# A minibinder against lipoprotein LpqN

The starting design is a 68-residue minibinder that rests mainly on its second helix, laid against the target, lipoprotein LpqN from Micromonospora. All structures and binding changes here are computed, and none is measured at the bench.

Target sequence: MEALADLELTVRRTDPSPPAGRPAAACLFEMRTKTGYEANLRVEASTPETVEEARQLYRGTRGATGMNPAGAVTGVGEEAEAFTKQSTPGFKYAEYMVHARTGNLVVKVWLAVGGESYVPTSTLAAKALAVVRATQSAVPTA

Starting design: MRRRRGMSEEEFEEYMEYMRENLEEVVKRMSKMPPEEREIVAAIILVFFEEFGSEEVRELFEELEARL

The predicted pose of the binder on its target:
């Protein structure tokens, strides 16, 4: 277990700002690294009634404002795409987001971790994909 | 050797009390959600604590959720 396993965990709020589809939910986990840097995980899941509604939701919510497309992702759904960003809001802040659809389930996972240097994209990707897979297994679908 | 318990007993108790307060608010908000949304939220939170949280915090959430 890497950075997330060692984070001091503080759940500050659930943010139910669902996308257009129904039903939907999202949770934000505000965290700190062992060295005191900011870290955040947001998980969003939507289960529109039909696969076609989910396809429309996926298309309509593609992208992430201010993040760079990082290409298609295989192995986590029928369609999936990743996004990355690195910024310096007083520390090195690396972000990874994966957006995936399987059947009528649409999942979006955003993971961002601060540090003295940028957390490698592959480290963030591995953790974010693990969360996607676990969410796909746990969220009820029709 | 005491990474999670690298805290003193007092520090750990303060952390758990803080986590209880935060999770009580989360569960309170969940109780006001439509049932389908609440079920998805619960799944997400349990996934997080199962994959990345401490056993003590996960068990606390399960205890609080059982009161819904």
């Amino acid at each position: 277990m890497e950075a997330l396993a060692d984070l001091e965990l503080t759940v500050r709020r659930t943010d139910p700002s669902p996308p257009a589809g129904r039903p939907a939910a999202a949770c934000l986990f505000e965290m700190r690294t062992k060295t005191g840097y900011e870290a955040n995980l947001r998980v969003e899941a939507s289960t529109p009634e039909t696969v076609e509604e989910a396809r429309q939701l996926y298309r309509g919510t593609r992208g992430a404002t201010g993040m760079n497309p990082a290409g298609a992702v295989t192995g986590v759904g029928e369609e999936a795409e990743a996004f990355t960003k690195q910024s310096t809001p007083g520390f090195k802040y690396a972000e990874y987001m994966v957006h995936a659809r399987t059947g009528n389930l649409v999942v979006k996972v955003w993971l961002a971790v601060g540090g003295e240097s940028y957390v490698p994209t592959s480290t963030l990707a591995a953790k974010a994909l693990a969360v996607v897979r676990a969410t796909q297994s746990a969220v009820p679908t029709a | 050797m005491r990474r999670r318990r690298g805290m003193s007993e007092e520090e750990f108790e303060e952390y758990m009390e803080y986590m209880r307060e935060n999770l009580e608010e989360v569960v309170k908000r969940m109780s006001k959600m439509p049932p389908e949304e609440r079920e998805i939220v619960a799944a997400i939170i349990l996934v997080f604590f199962e994959e990345f949280g401490s056993e003590e915090v996960r068990e606390l959430f399960e205890e609080l959720e059982a009161r819904l």

On binder helix 2, Ile44, Ile45 and Phe48 cover a hydrophobic patch of target strands that includes Cys27, Phe29 and Val43. Binder Ala43, Val47 and Phe52 lean on the target helix running through Val131, Ala134 and Ala138. Helix 1 adds Met19 against target Val11 and Arg29 against target Pro16. Each design is built on the baseline, the best design so far, and compared with it.

## 1. I44G

Binder Ile44 rests on target Cys27, Phe29 and Val43. With I44G, predicted binding suffers badly, and no reliable pose emerges. Glycine probably leaves a hole in the hydrophobic interface and may also weaken the helix.

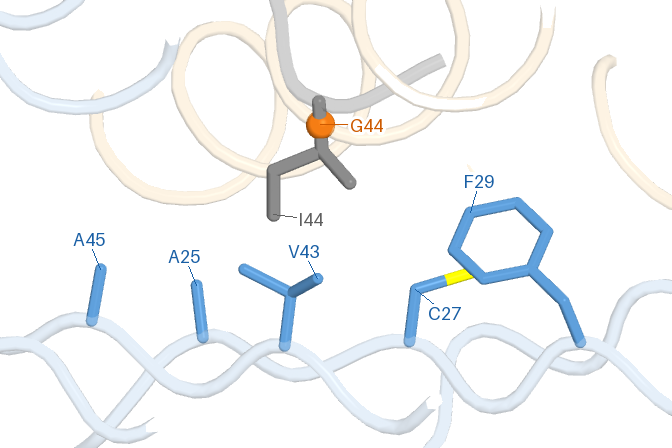
I44G near target Cys27, Phe29 and Val43, with the old side chain gray, the new one orange and target residues blue. These views use one predicted model apiece and draw its polar contacts as dashes; only those that persist from model to model count as bonds in the text.

## 2. E37A+I44S

Binder Glu37 touches target Ala25, and Ile44 covers the strand patch. If you make E37A+I44S, modelled binding goes down sharply. The binder shifts, Ala37 only grazes the target, and Ser44 keeps just target Val43. A small polar residue seems a poor filler here, consistent with I44G, though E37A may contribute.

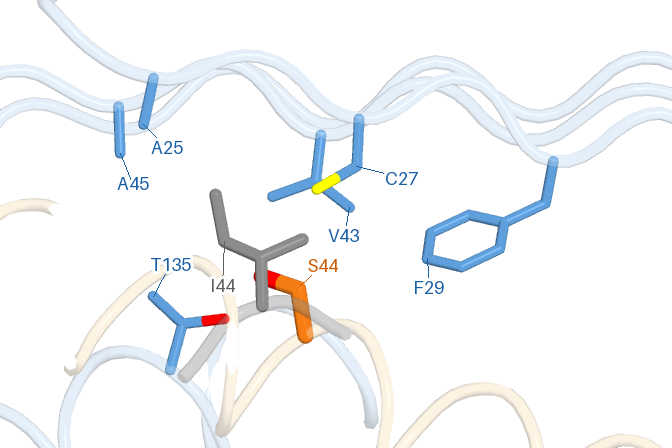
I44S among target Cys27, Phe29 and Val43.

## 3. M33N+F49V

Binder Met33, in a loop, brushes target Pro16, while Phe49 lies on target Val11. For this variant, predicted affinity falls far below the baseline, with no dependable pose. Losing the aromatic ring's reach is a plausible cause, but the two substitutions cannot be separated.

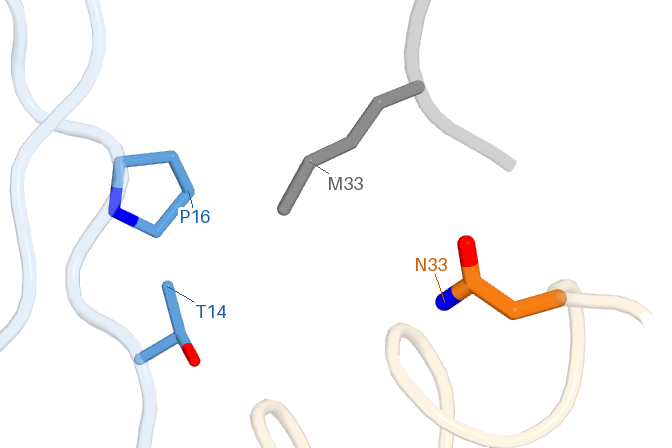
M33N, laid onto the earlier pose, near target Thr14 and Pro16.

## 4. V41Y+I45L

Binder Val41 contacts target Ala25, and Ile45 contacts target Cys27 and Phe29. Computed binding is essentially unaffected, so the baseline stands. Tyr41 spreads across target Pro16 and Ala25 to Cys27, while Leu45 keeps only Phe29. Both sites appear to tolerate other largely nonpolar residues, although a gain could be masking a loss.

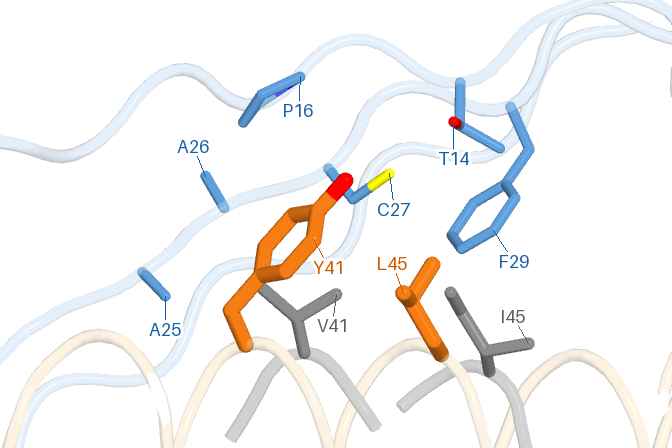
V41Y+I45L beside target Pro16, Ala25, Cys27 and Phe29.

## 5. V47D+F52R

Binder Val47 sits on target Ala134, and Phe52 on target Lys127 and Val131. Make these substitutions and predicted binding drops steeply, leaving no trustworthy pose. Both bring charge to a mostly nonpolar helix face, where shedding water is probably costly.

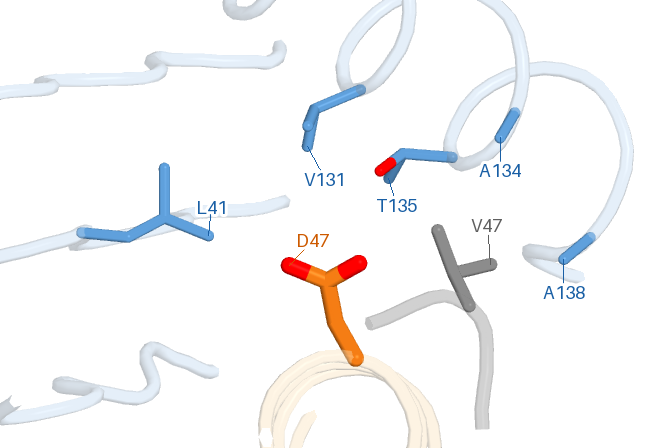
V47D, laid onto the earlier pose, facing target Ala134, Thr135 and Ala138.

## 6. M19Y+I45K

Binder Met19 touches target Val11, and Ile45 lies over target Cys27 and Phe29. For M19Y+I45K, expected affinity falls a long way, and the pose is uncertain. A lysine buried against the hydrophobic strands is the likely problem, though the tyrosine may share the blame.

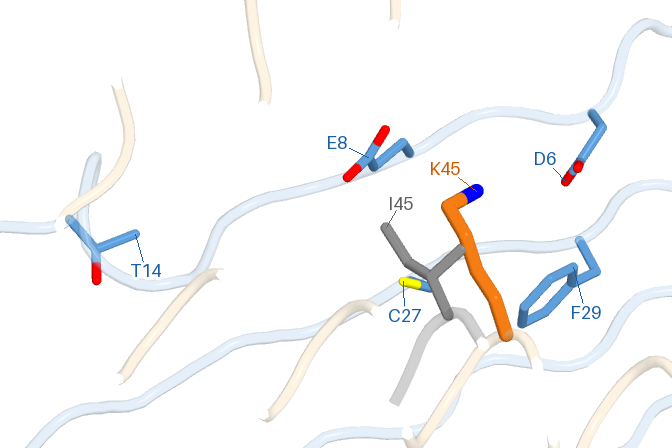
I45K with target Thr14, Cys27 and Phe29.

## 7. E37Q+V41M

Binder Glu37 and Val41 both meet target Ala25. With this pair, predicted binding improves, and the design becomes the baseline. Gln37 hydrogen-bonds to the backbone of target Ala24, and Met41 extends over target Pro16, Ala25 and Ala26. Unlike glutamate, glutamine can donate a hydrogen bond, and methionine reaches farther than valine. Either or both could explain the gain.

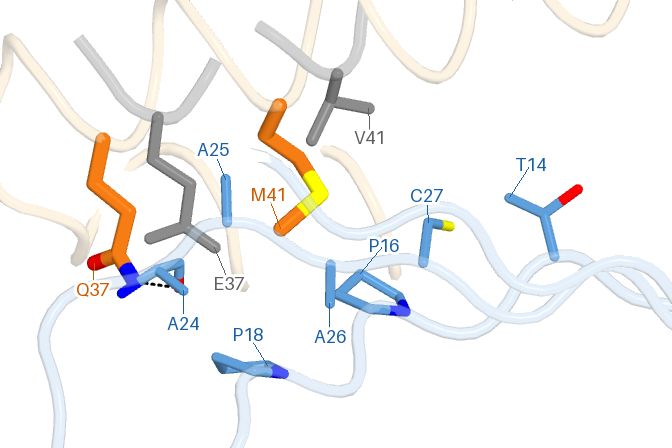
E37Q+V41M near target Pro16, Ala24, Ala25 and Ala26.

## 8. M41R+V47I

Binder Met41 covers target Pro16, Ala25 and Ala26, and Val47 touches target Ala134. If you make M41R+V47I, modelled binding goes down heavily and no pose is convincing. Arginine's charge probably suits this nonpolar ledge poorly, although the bulkier Ile47 could also crowd the target helix.

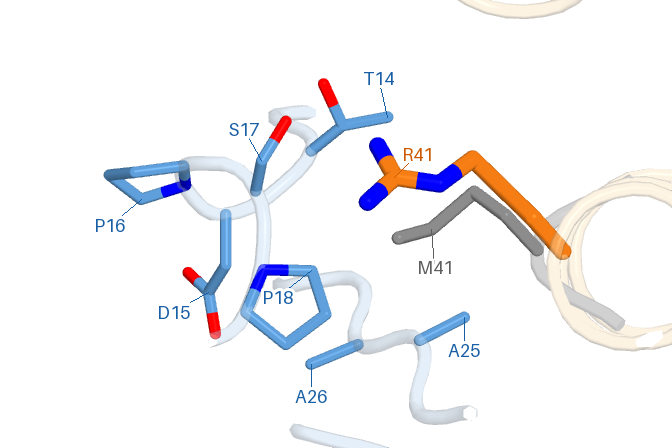
M41R near target Pro16, Pro18, Ala25 and Ala26.

## 9. F48A

Binder Phe48 presses against target Val11, Phe29, Met31 and Leu41. For F48A, predicted affinity rises, making this the new baseline.

Ala48 touches only target Phe29, but contacts appear elsewhere: binder Arg5 bonds to the backbone of target Leu9, Ile40 reaches target Ala45, and Phe49 meets target Val11. Binder Tyr18 loses a hydrogen bond to target Arg12's backbone. The ring may have been too bulky for the helix to settle well, despite its many contacts.

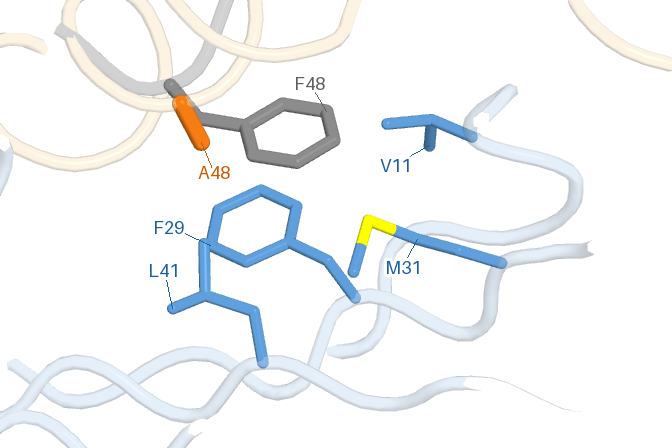
F48A facing target Val11, Phe29, Met31 and Leu41.

## 10. R29L+E36Q

Binder Arg29 forms a salt bridge with target Asp15 and both touches Pro16 and bonds to its backbone. Binder Glu36 skims target Thr47. Computed binding is about unchanged, and neither substitution is kept. Leu29 retains the nonpolar contact with Pro16, and Gln36 finds target Pro23. The salt bridge seems dispensable, unless the new contacts offset its loss.

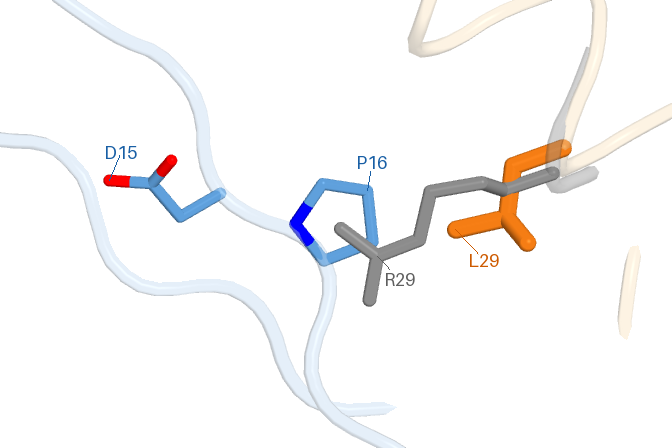
R29L beside target Asp15 and Pro16.

## 11. R5K

Binder Arg5, in the N-terminal loop, touches target Thr10 and bonds to the backbone of target Leu9. If you make R5K, predicted binding stays put, as does the baseline. Lys5 rests on target Glu8 and Thr10 without that hydrogen bond, suggesting the bond adds little.

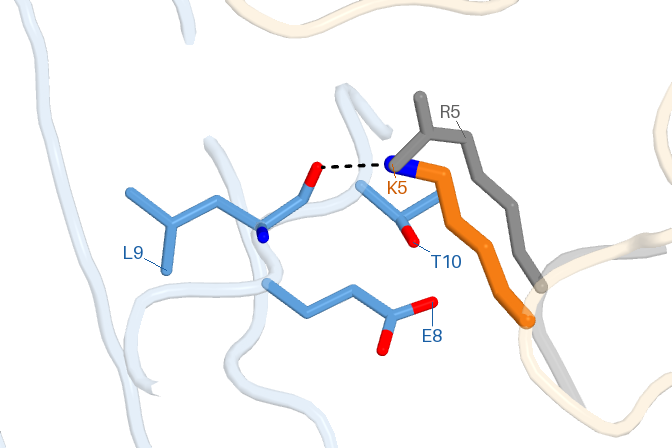
R5K alongside target Glu8, Leu9 and Thr10.

## 12. M19S+I44W

Binder Met19 now touches target Arg12, and Ile44 contacts target Ala25 to Cys27 and Val43. For this variant, modelled affinity falls.

Ser19 makes no lasting contact. Trp44 covers more surface and hydrogen-bonds to target Thr135, but the binder shifts, and its Arg5 and Tyr15 lose their bonds to the target backbone. The large ring may lever the binder out of place, though shortening residue 19 could also matter.

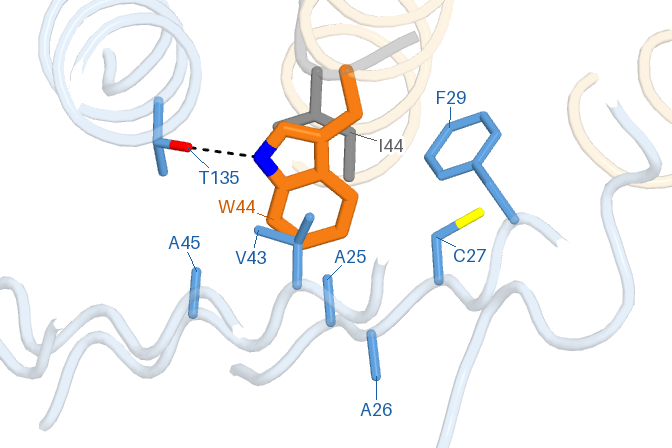
I44W, with the old binder laid onto the new pose, among target Cys27, Phe29, Val43 and Thr135.

## 13. M19Q+F52L

Binder Met19 lies on target Arg12, and Phe52 contacts target Leu9, Met31, Leu41, Lys127 and Val131. Here predicted binding improves, and both substitutions enter the baseline.

Gln19 hydrogen-bonds to the backbone of target Val11 and Arg12, a natural role for an amide beside a strand. Leu52 nestles against target Leu4, Leu9 and Met31, staying hydrophobic with less bulk. Neither is tried alone, so the credit cannot be divided.

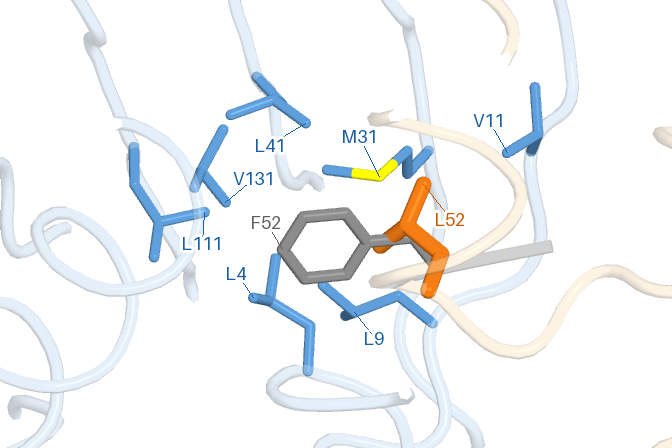
F52L among target Leu4, Leu9, Met31 and Val131.

## 14. R29K+E50A

Binder Arg29 engages target Asp15 and Pro16, and Glu50 bonds to the backbone of target Met1. With R29K+E50A, expected binding holds steady and the baseline is retained. Lys29 keeps the salt bridge, while Ala50 hardly reaches the target. The lost hydrogen bonds are probably peripheral.

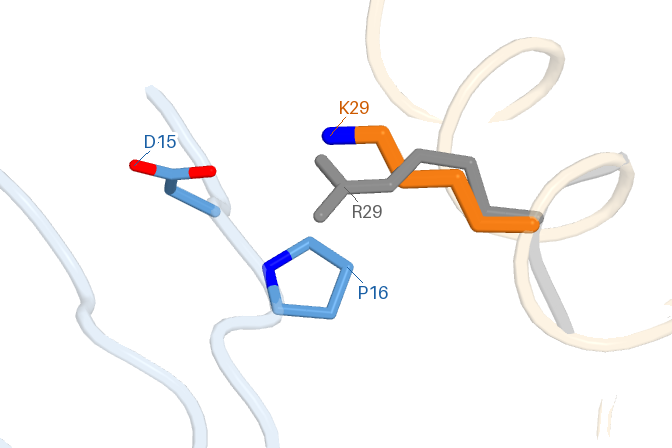
R29K next to target Asp15 and Pro16.

## 15. R2S

Binder Arg2 has no persistent contact with the target. For R2S, predicted affinity stays level, and the substitution is not kept. Ser2 is equally detached. Binder Arg5 loses its bond to target Leu9, again at no evident cost.

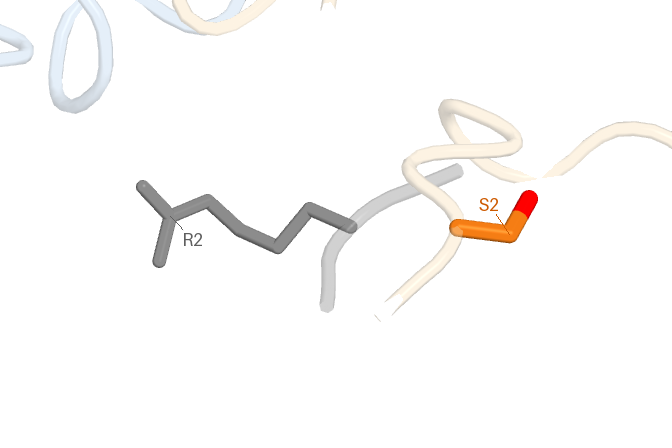
R2S, with the old binder laid onto the new pose and no target residue close enough to draw.

## 16. E51Q

Binder Glu51 touches target Val131 and Ala134, and its backbone bonds to that of target Ala3, Leu4 and Ala5. It makes a further hydrogen bond to Ala3. Modelled binding is unaffected by E51Q, so the baseline stays. Gln51 preserves all these contacts, suggesting the charge is unnecessary.

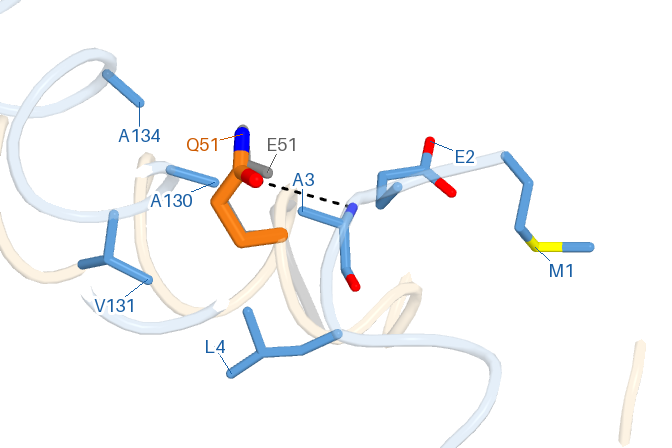
E51Q between target Ala3, Leu4, Val131 and Ala134.

## 17. E51L

Binder Glu51 again starts between the target's N-terminus and its Val131 and Ala134. If you make E51L, computed binding stays about the same, and Glu51 remains. Leu51 loses the extra bond to target Ala3 but keeps the backbone bonds and nonpolar contacts, neither of which needs a polar side chain.

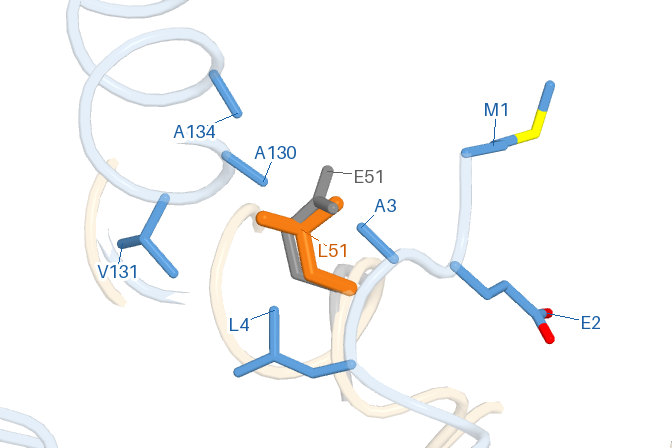
E51L with target Ala3, Leu4, Val131 and Ala134.

## 18. R29Q+E39D

Binder Arg29 holds target Asp15 and Pro16, and Glu39 touches target Pro140. For this variant, predicted affinity stays level, and it is not adopted. Gln29 just skims Pro16, and Asp39 has no regular partner. Both positions appear to be on a forgiving rim.

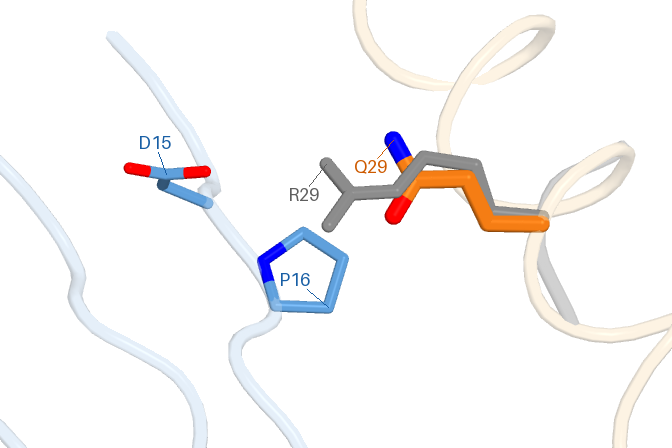
R29Q near target Asp15 and Pro16.

## The resulting design

The best design is number 13, which carries M19Q+E37Q+V41M+F48A+F52L. It is predicted to bind far better than the start, with a confidently modelled interface.

Final sequence: MRRRRGMSEEEFEEYMEYQRENLEEVVKRMSKMPPEQREIMAAIILVAFEELGSEEVRELFEELEARL

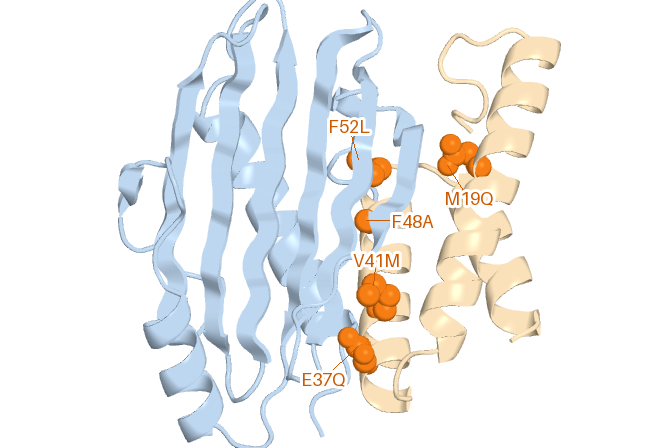
The final complex, with the target pale blue, the binder pale orange and the side chains that differ from the start as orange spheres.

## What this target wants

The predictions favor a hydrophobic helix 2 with side chains sized to fit. Binder positions 44 and 45 suit medium aliphatic residues against the strands bearing target Cys27, Phe29 and Val43, while position 48 does better with alanine than phenylalanine. The best design also keeps Val47 on the target helix and Phe49 on target Val11.

Around this core, the favored pairs are Gln37 with Met41, and Gln19 with Leu52. Each combines an amide that bonds to target backbone with a nonpolar side chain on nonpolar surface. Binder positions 2, 5, 29, 36, 39, 50 and 51 tolerate the changes tried.

The predictions argue against glycine, serine or tryptophan at 44, valine at 49, and charge at 41, 45, 47 or 52. Of these, only glycine is tried alone, so the other cautions are inferred from paired substitutions.